Student: The target is a Clostridium DUF6673 domain-containing protein: MGFRFAERNIINIEIENNTFKVQYNQELLSNITAISVKAQEVSKTLKDNDAESINNACKVVYEGIDTVLGTCSSKKIFEGRDQDIMESIDVLMYIFDEINKFKNKKLSEMKNRVPQNREQKRNKQFKHNK
The starting antibody Fv is: VH: EVQLVQSGAEVKKPGESLKISCKGSGYPFFLSSIGWVRQMPGKGLEWMGIIYLFGSVTRYSPSFQGQVTISADKSITTAYLQWSSLKASDTAMYYCARGSFSRGLDYWGQGTLVTVSS VL: DIVMTQTPLSSPVTLGQPASISCRSSQSLVRSNGRSALSWLQQRPGQPPRLLIYDASKRASGVPDRFSGSGAGTDFTLKISRVEAEDVGVYYCMQSLQFPYTFGGGTKVEIK

Predicted complex (target, then binder):
């Protein structure tokens, strides 16, 4: 076996009584971008009290959840619940927030391991005073 | 990092219209909801309503239904709070805040002070 | 609507001493996942509200560990273990179980 990274790049995402393990990697970041683009496009056609547009939007959001958390994740999360676009969006948004939190934690850890140059240090100090 | 930036303070007379804004950045804004909260001078917080930016679905507190309009422009990632005819009793600080599945209102704008006087 | 009742209305404390704020809801805030939809917000003088605690007991990012939340169902408590000068402000509980979201009346923490 060649070089292998440890499994420490796993995000645990808890939704209701389910825990989902998500690998933090370039594929995840690419998927988040694609989901955001698709969600933006379908939001232009969503109309309140239009069952077809709501159903289509829910399908897009469910696909987004499944793309990030794994196949059938949305079915598991929403088991026994009626379709609700607002709940679906809130769940997807929570997933993105958890990924962003992990990303920010990793960026913070990387900065602590690399000495800051004088220019970066002065810029941070200046921004704190604002 | 998540930011909500609100439009500047307003000084208005009774009967005038007003539309204030809340622009989000640093997250996939189109998936979020934006709530509006009123704080009258020296008073607590009052939830006015919420808009889901994924679509144009709005919900109002019963106390504010018919008193204001909550809307959004999806092309510029901006939510709005709007009065057709201001009253002196509308003098207050108005905050926008992002709705979150588990956290309620987790990120807040800086506020927009609206002063309505003769 | 879910009524949120906070006590005390004002909590003058000596610097370095603890503070305790109570919030009671008119009905259970327990979600289907067993967690309570209860948040604590801090509003420092002249500033917007800031999320401190969510799910009754979880600290938001960047919140010092001297802030702790407890309780479930209908009765909740925010504690500040050692009050610092920067903790002066008004604290609100908020329920997000159902619309309309509702806030407690606020508790002013001040240094005496």
């Amino acid at each position: 076996m060649g070089f292998r990274f440890a499994e420490r790049n796993i995000i645990n995402i808890e939704i209701e009584n389910n825990t989902f393990k998500v690998q933090y990697n370039q594929e995840l970041l690419s998927n988040i971008t694609a989901i955001s683009v698709k969600a933006q496009e379908v939001s232009k056609t969503l109309k309140d009290n239009d069952a077809e547009s709501i159903n289509n939007a829910c399908k897009v959001v469910y696909e987004g959840i499944d793309t990030v958390l794994g196949t059938c994740s949305s079915k598991k999360i929403f088991e026994g619940r009626d379709q609700d676009i607002m709940e679906s969006i809130d769940v997807l948004m929570y997933i993105f927030d958890e990924i962003n939190k992990f990303k920010n934690k990793k960026l913070s850890e990387m900065k602590n391991r690399v000495p800051q140059n004088r220019e970066q240090k002065r810029n941070k100090q200046f921004k704190h005073n604002k | 990092e998540v930011q909500l930036v609100q439009s500047g303070a307003e000084v208005k007379k009774p009967g005038e219209s007003l539309k204030i804004s809340c622009k989000g950045s640093g997250y996939p804004f189109f998936l979020s909801s934006i709530g509006w909260v009123r704080q009258m001078p020296g008073k607590g917080l009052e939830w006015m309503g919420i808009i889901y930016l994924f679509g144009s679905v709005t919900r109002y507190s019963p106390s504010f239904q018919g008193q204001v309009t909550i809307s959004a422009d999806k092309s510029i990632t901006t939510a709005y709070l709007q009065w057709s005819s201001l009253k002196a009793s509308d003098t207050a600080m108005y905050y926008c805040a992002r709705g979150s599945f588990s956290r309620g209102l987790d990120y807040w704008g800086q506020g927009t002070l609206v002063t309505v006087s003769s | 609507d879910i009524v949120m009742t906070q006590t005390p209305l004002s909590s003058p404390v000596t610097l370095g001493q603890p503070a305790s704020i109570s919030c009671r809801s008119s009905q259970s805030l327990v979600r289907s996942n067993g967690r309570s939809a209860l948040s604590w917000l801090q509003q420092r003088p002249g500033q917007p509200p800031r999320l401190l605690i969510y799910d009754a007991s979880k600290r938001a990012s960047g919140v010092p560990d001297r802030f702790s939340g407890s309780g479930a169902g209908t009765d909740f408590t925010l504690k500040i273990s050692r009050v610092e000068a920067e903790d002066v402000g008004v604290y609100y509980c908020m329920q997000s179980l159902q619309f309309p979201y509702t806030f407690g009346g606020g508790t002013k923490v001040e240094i005496k």
Where do they meet?

Tutor: Mainly along target helices bearing Ala39, Ile89, Met93 and Phe96, with acidic residues nearby. All structures and binding outcomes here are computed, not measured. H: and L: mark the antibody's heavy and light chains, each numbered sequentially; unprefixed residues are the target's.

Student: The first candidate is H:p.Ser32Pro/H:p.Gly55Lys. In CDR-H1 the serine grazes Met93; in CDR-H2 the glycine grazes Ser43 and Leu46. Is it a weaker or stronger partner?

Tutor: Stronger, the predictions suggest, so it becomes the current lead. The proline rests against Met93, while the lysine meets Met86 and forms a salt bridge with Asp48. H:Leu31 also gains Met93, and H:Ser102 hydrogen-bonds to Asp90. Loop stiffening and charge pairing could each contribute.

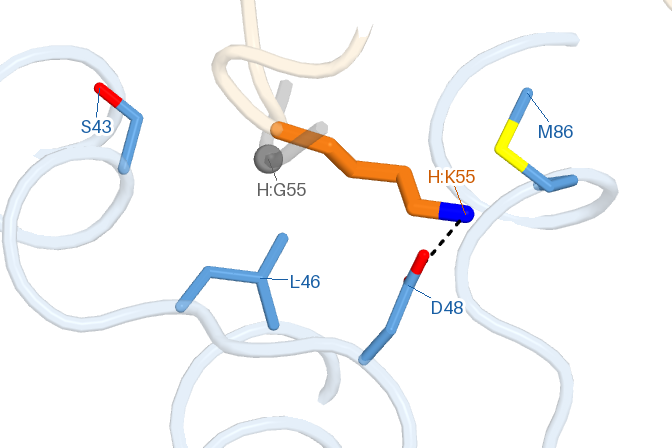
H:p.Gly55Lys beside Asp48 and Met86, with the old residue gray, the new orange and target residues blue. Only one of the repeated predictions is pictured each time, with dashes for its possible hydrogen bonds; only those that persist from model to model count as bonds in the text.

Student: In CDR-H1, H:Gly26 brushes Asn100 and H:Pro28 contacts Met93 and Phe96. Is complex formation favoured by H:p.Gly26Arg/H:p.Pro28Tyr?

Tutor: Disfavoured, as modelled. The tyrosine keeps Phe96 and hydrogen-bonds to Asn100, but the arginine approaches Lys103. The antibody shifts, and H:Leu31 loses Met93 and Phe96. Charge repulsion or added bulk may be responsible.

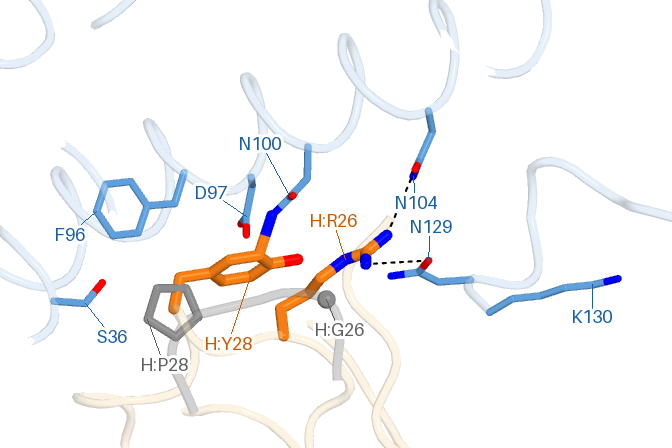
H:p.Gly26Arg/H:p.Pro28Tyr near Phe96, Asp97 and Asn100.

Student: H:Phe54 in CDR-H2 nestles among Ser43, Leu46, Ala57, Ile85 and Ile89. Characterise the effect of H:p.Phe54Leu.

Tutor: Very unfavourable: predicted binding suffers greatly. No reliable arrangement of the complex emerges. Perhaps leucine cannot fill this largely hydrophobic pocket as the ring does.

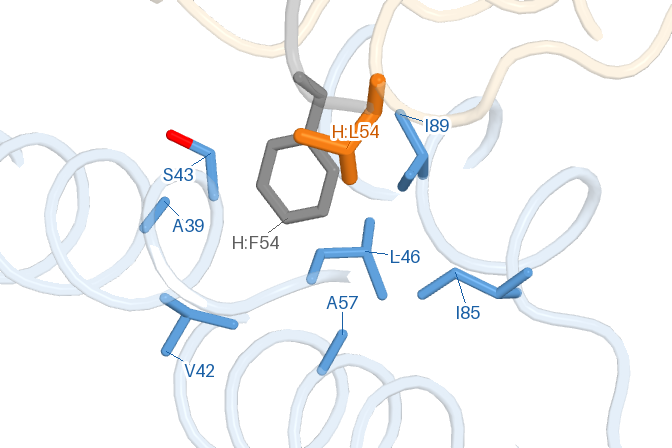
H:p.Phe54Leu among Leu46, Ala57, Ile85 and Ile89.

Student: H:Arg103 in CDR-H3 lies against Tyr94, and L:Ser61 in CDR-L2 scarcely reaches Lys101. Would H:p.Arg103Trp/L:p.Ser61Trp bind more weakly or strongly than the current lead?

Tutor: More strongly, by prediction, and both mutations are kept. H:Trp103 covers Asp90 and Tyr94, and L:Trp61 lies along Lys101. The broad rings plausibly outweigh H:Pro28 losing Met93 and H:Ser100 losing its hydrogen bond to Asp90, though neither earns separate credit.

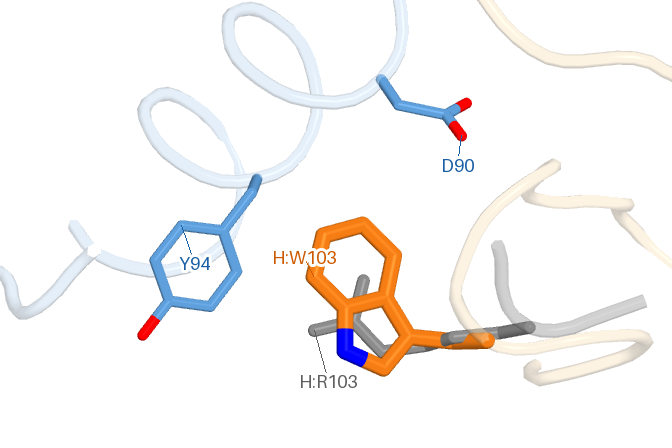
H:p.Arg103Trp beside Asp90 and Tyr94.

Student: H:Phe54 now touches Ala39, Ser43, Leu46, Ile85 and Ile89, and L:Trp61 touches Lys101. Is H:p.Phe54Leu/L:p.Trp61Ser predicted to improve on the current lead?

Tutor: No, it is a large step backward. The serine still contacts Lys101, adding a hydrogen bond, but the leucine misses Ala39 and Ile85, and H:Leu31 loses Phe96. An underfilled pocket probably contributes.

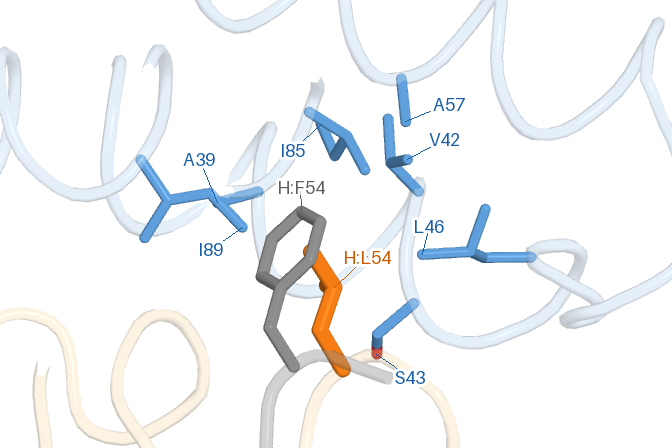
H:p.Phe54Leu with Ala39, Leu46, Ile85 and Ile89.

Student: H:p.Pro28Leu/H:p.Phe54Leu replaces the proline on Phe96 and that same pocket ring. Is this a weaker or stronger partner?

Tutor: Weaker, it appears from the model. H:Leu28 reaches Ser36 as well as Phe96, and H:Arg98 gains Met93, but H:Leu54 again misses Ala39 and Ile85. The added packing may compensate in part.

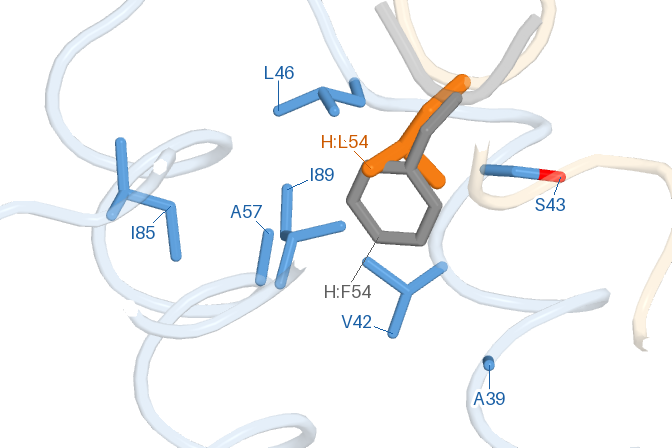
H:p.Phe54Leu amid Ala39, Ser43, Leu46 and Ile89.

Student: Is complex formation favoured by H:p.Phe54Ser, which removes the ring from between Leu46 and Ile89?

Tutor: Strongly disfavoured in the prediction, which cannot place the antibody with confidence. A small polar side chain presumably leaves those hydrophobic residues without a partner.

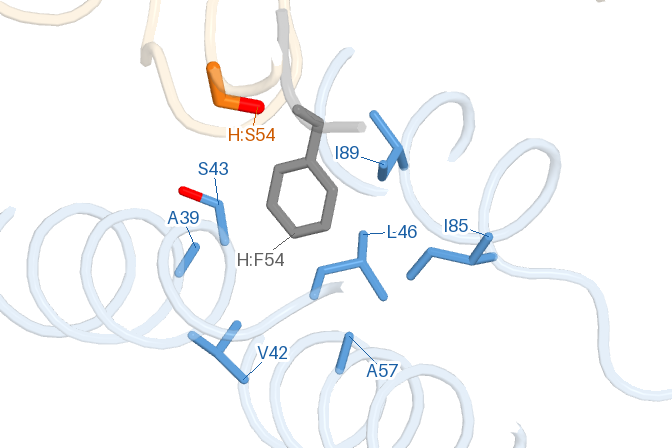
H:p.Phe54Ser overlaid on the earlier pose, near Leu46, Ile85 and Ile89.

Student: H:p.Phe54Trp/H:p.Asp106Asn enlarges the pocket ring and neutralises a CDR-H3 acid close to Asp97. How would you characterise its effect?

Tutor: Unfavourable: computed binding falls sharply. The tryptophan reaches Ala57 and Val61 but loses Ala39, while the asparagine only skims Asp97. The antibody moves, and H:Leu31 leaves Leu92. The ring may be too bulky, although the two effects cannot be separated.

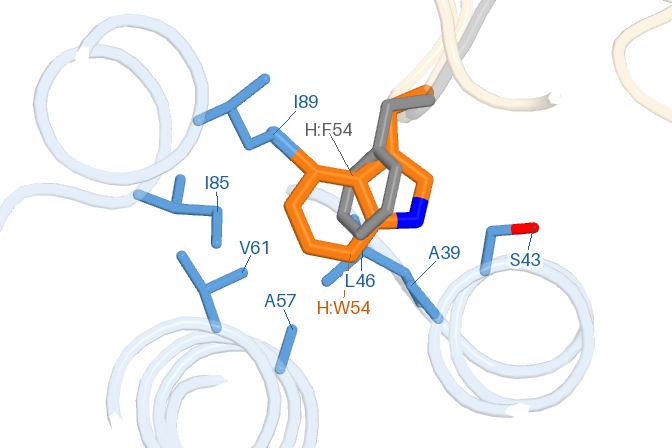
H:p.Phe54Trp among Leu46, Ala57, Val61 and Ile89.

Student: Would H:p.Phe54Val/L:p.Trp61Ser, replacing the rings in the pocket and on Lys101, bind more weakly or strongly?

Tutor: Far more weakly, according to the model. The serine retains Lys101, but the valine holds only Leu46 and Ile89, and H:Leu31 loses Leu92. Valine is probably too short to span the pocket.

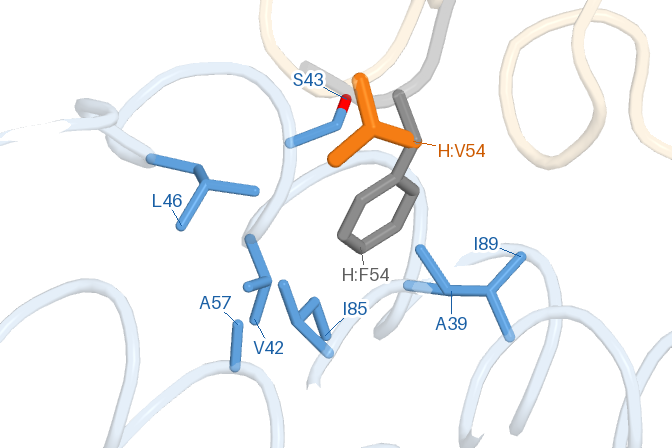
H:p.Phe54Val with Ala39, Leu46 and Ile89.

Student: H:Tyr52 in CDR-H2 leans on Met86. Is H:p.Tyr52Ile predicted to be an improvement?

Tutor: Yes, and it becomes the current lead. Isoleucine keeps the Met86 contact, and H:Pro28 regains Met93. A compact aliphatic group may suit methionine better here, but the contacts hardly explain the gain.

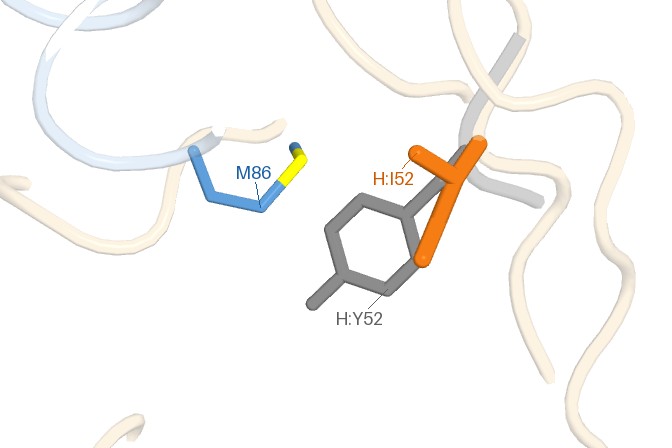
H:p.Tyr52Ile beside Met86.

Student: H:Arg98 in CDR-H3 forms a salt bridge with Asp97. Does H:p.Arg98Asp make a weaker or stronger partner?

Tutor: A much weaker one is predicted, with no dependable binding geometry. Reversing the charge likely turns attraction to Asp97 into repulsion.

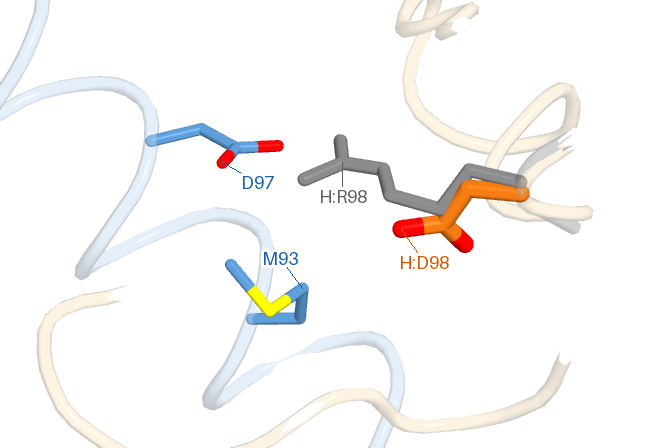
H:p.Arg98Asp overlaid on the earlier pose, near Met93 and Asp97.

Student: H:Leu31 in CDR-H1 contacts Ile89, Leu92, Met93 and Phe96, next to the H:Phe54 pocket. Does H:p.Leu31Tyr/H:p.Phe54His favour complex formation?

Tutor: It is expected to disfavour it heavily. The antibody's placement is too uncertain to assign contacts. Both mutations bring polar groups to hydrophobic surfaces, so either could be at fault.

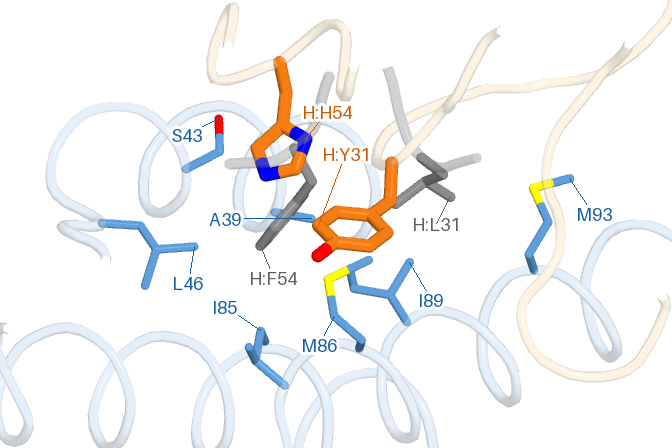
H:p.Leu31Tyr/H:p.Phe54His overlaid on the earlier pose, near Leu46, Ile89 and Met93.

Student: Characterise H:p.Pro28Phe/H:p.Phe54Val, which changes the proline on Met93 and Phe96 along with the pocket ring.

Tutor: Unfavourable: modelled binding suffers badly. H:Phe28 keeps only Phe96, and H:Val54 only Leu46 and Ile89. As the antibody repositions, H:Tyr27 loses Met93, H:Phe30 loses Ser36 and H:Leu31 loses Ile89, suggesting that the disruption spreads along CDR-H1.

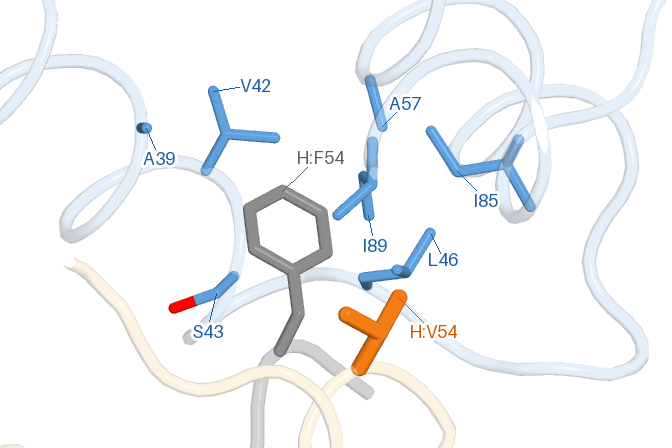
H:p.Phe54Val amid Ser43, Leu46, Ile85 and Ile89.

Student: Starting from those same contacts, would H:p.Pro28Phe/H:p.Phe54Ala bind more weakly or strongly than the current lead?

Tutor: Far more weakly, by prediction. H:Phe28 finds no lasting contact, and the alanine merely brushes Leu46, Met86 and Ile89. In the altered pose H:Phe29 gains Ala39 and H:Val57 gains Asp48, but H:Leu31 loses Leu92 and Met93. The new contacts apparently cannot replace the lost hydrophobic packing.

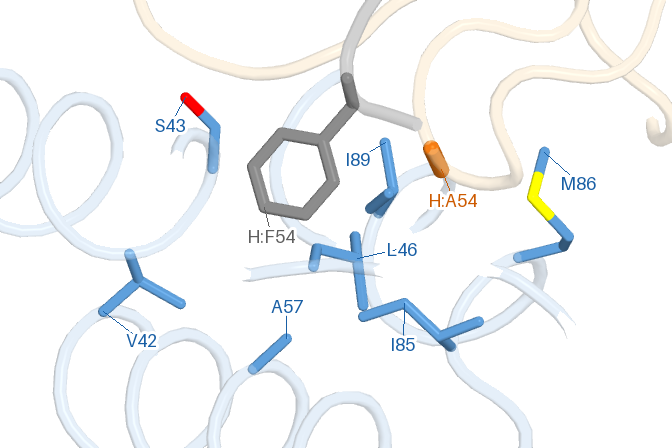
H:p.Phe54Ala near Leu46, Met86 and Ile89.

Student: H:Ser102 in CDR-H3 hydrogen-bonds to Asp90 through backbone and side chain. Is H:p.Ser102Thr predicted to be an improvement?

Tutor: No, it is roughly equal, so serine stays. Threonine makes the same contacts, and its extra methyl seems to add nothing.

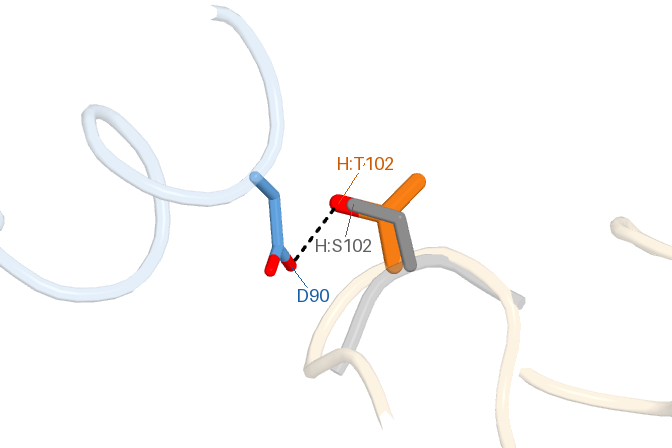
H:p.Ser102Thr beside Asp90.

Student: Which design is best overall?

Tutor: The one carrying H:p.Ser32Pro/H:p.Tyr52Ile/H:p.Gly55Lys/H:p.Arg103Trp/L:p.Ser61Trp. It is predicted to bind far better than the start, with moderate confidence in its interface. Its sequence is: VH: EVQLVQSGAEVKKPGESLKISCKGSGYPFFLPSIGWVRQMPGKGLEWMGIIILFKSVTRYSPSFQGQVTISADKSITTAYLQWSSLKASDTAMYYCARGSFSWGLDYWGQGTLVTVSS VL: DIVMTQTPLSSPVTLGQPASISCRSSQSLVRSNGRSALSWLQQRPGQPPRLLIYDASKRAWGVPDRFSGSGAGTDFTLKISRVEAEDVGVYYCMQSLQFPYTFGGGTKVEIK

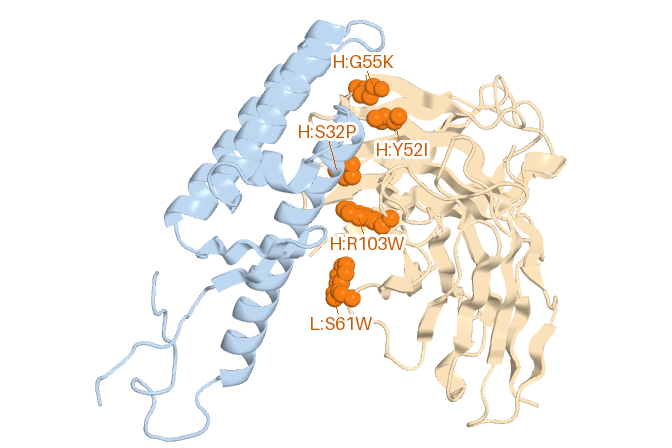
The final complex, with the target pale blue, the antibody pale orange and mutated side chains as orange spheres.

Student: What does this target want from a binder?

Tutor: The predictions favour a hydrophobic centre: phenylalanine at H:54 between Ala39, Leu46, Ile85 and Ile89, isoleucine at H:52 on Met86, and compact H:Pro28, H:Leu31 and H:Pro32 around Met93. Around it they favour positive H:Arg98 and H:Lys55 facing Asp97 and Asp48, a small hydroxyl residue at H:102 for Asp90, and tryptophans at H:103 and L:61 against Tyr94 and Lys101. The tryptophans improved the design as a pair, as did H:Pro32 and H:Lys55.

They argue against an acid at H:98 and against replacing H:Phe54, where leucine and serine fare badly alone and the other substitutes fare badly in combination. Larger residues at H:28 or H:31 also look risky, though that evidence comes only from paired mutations.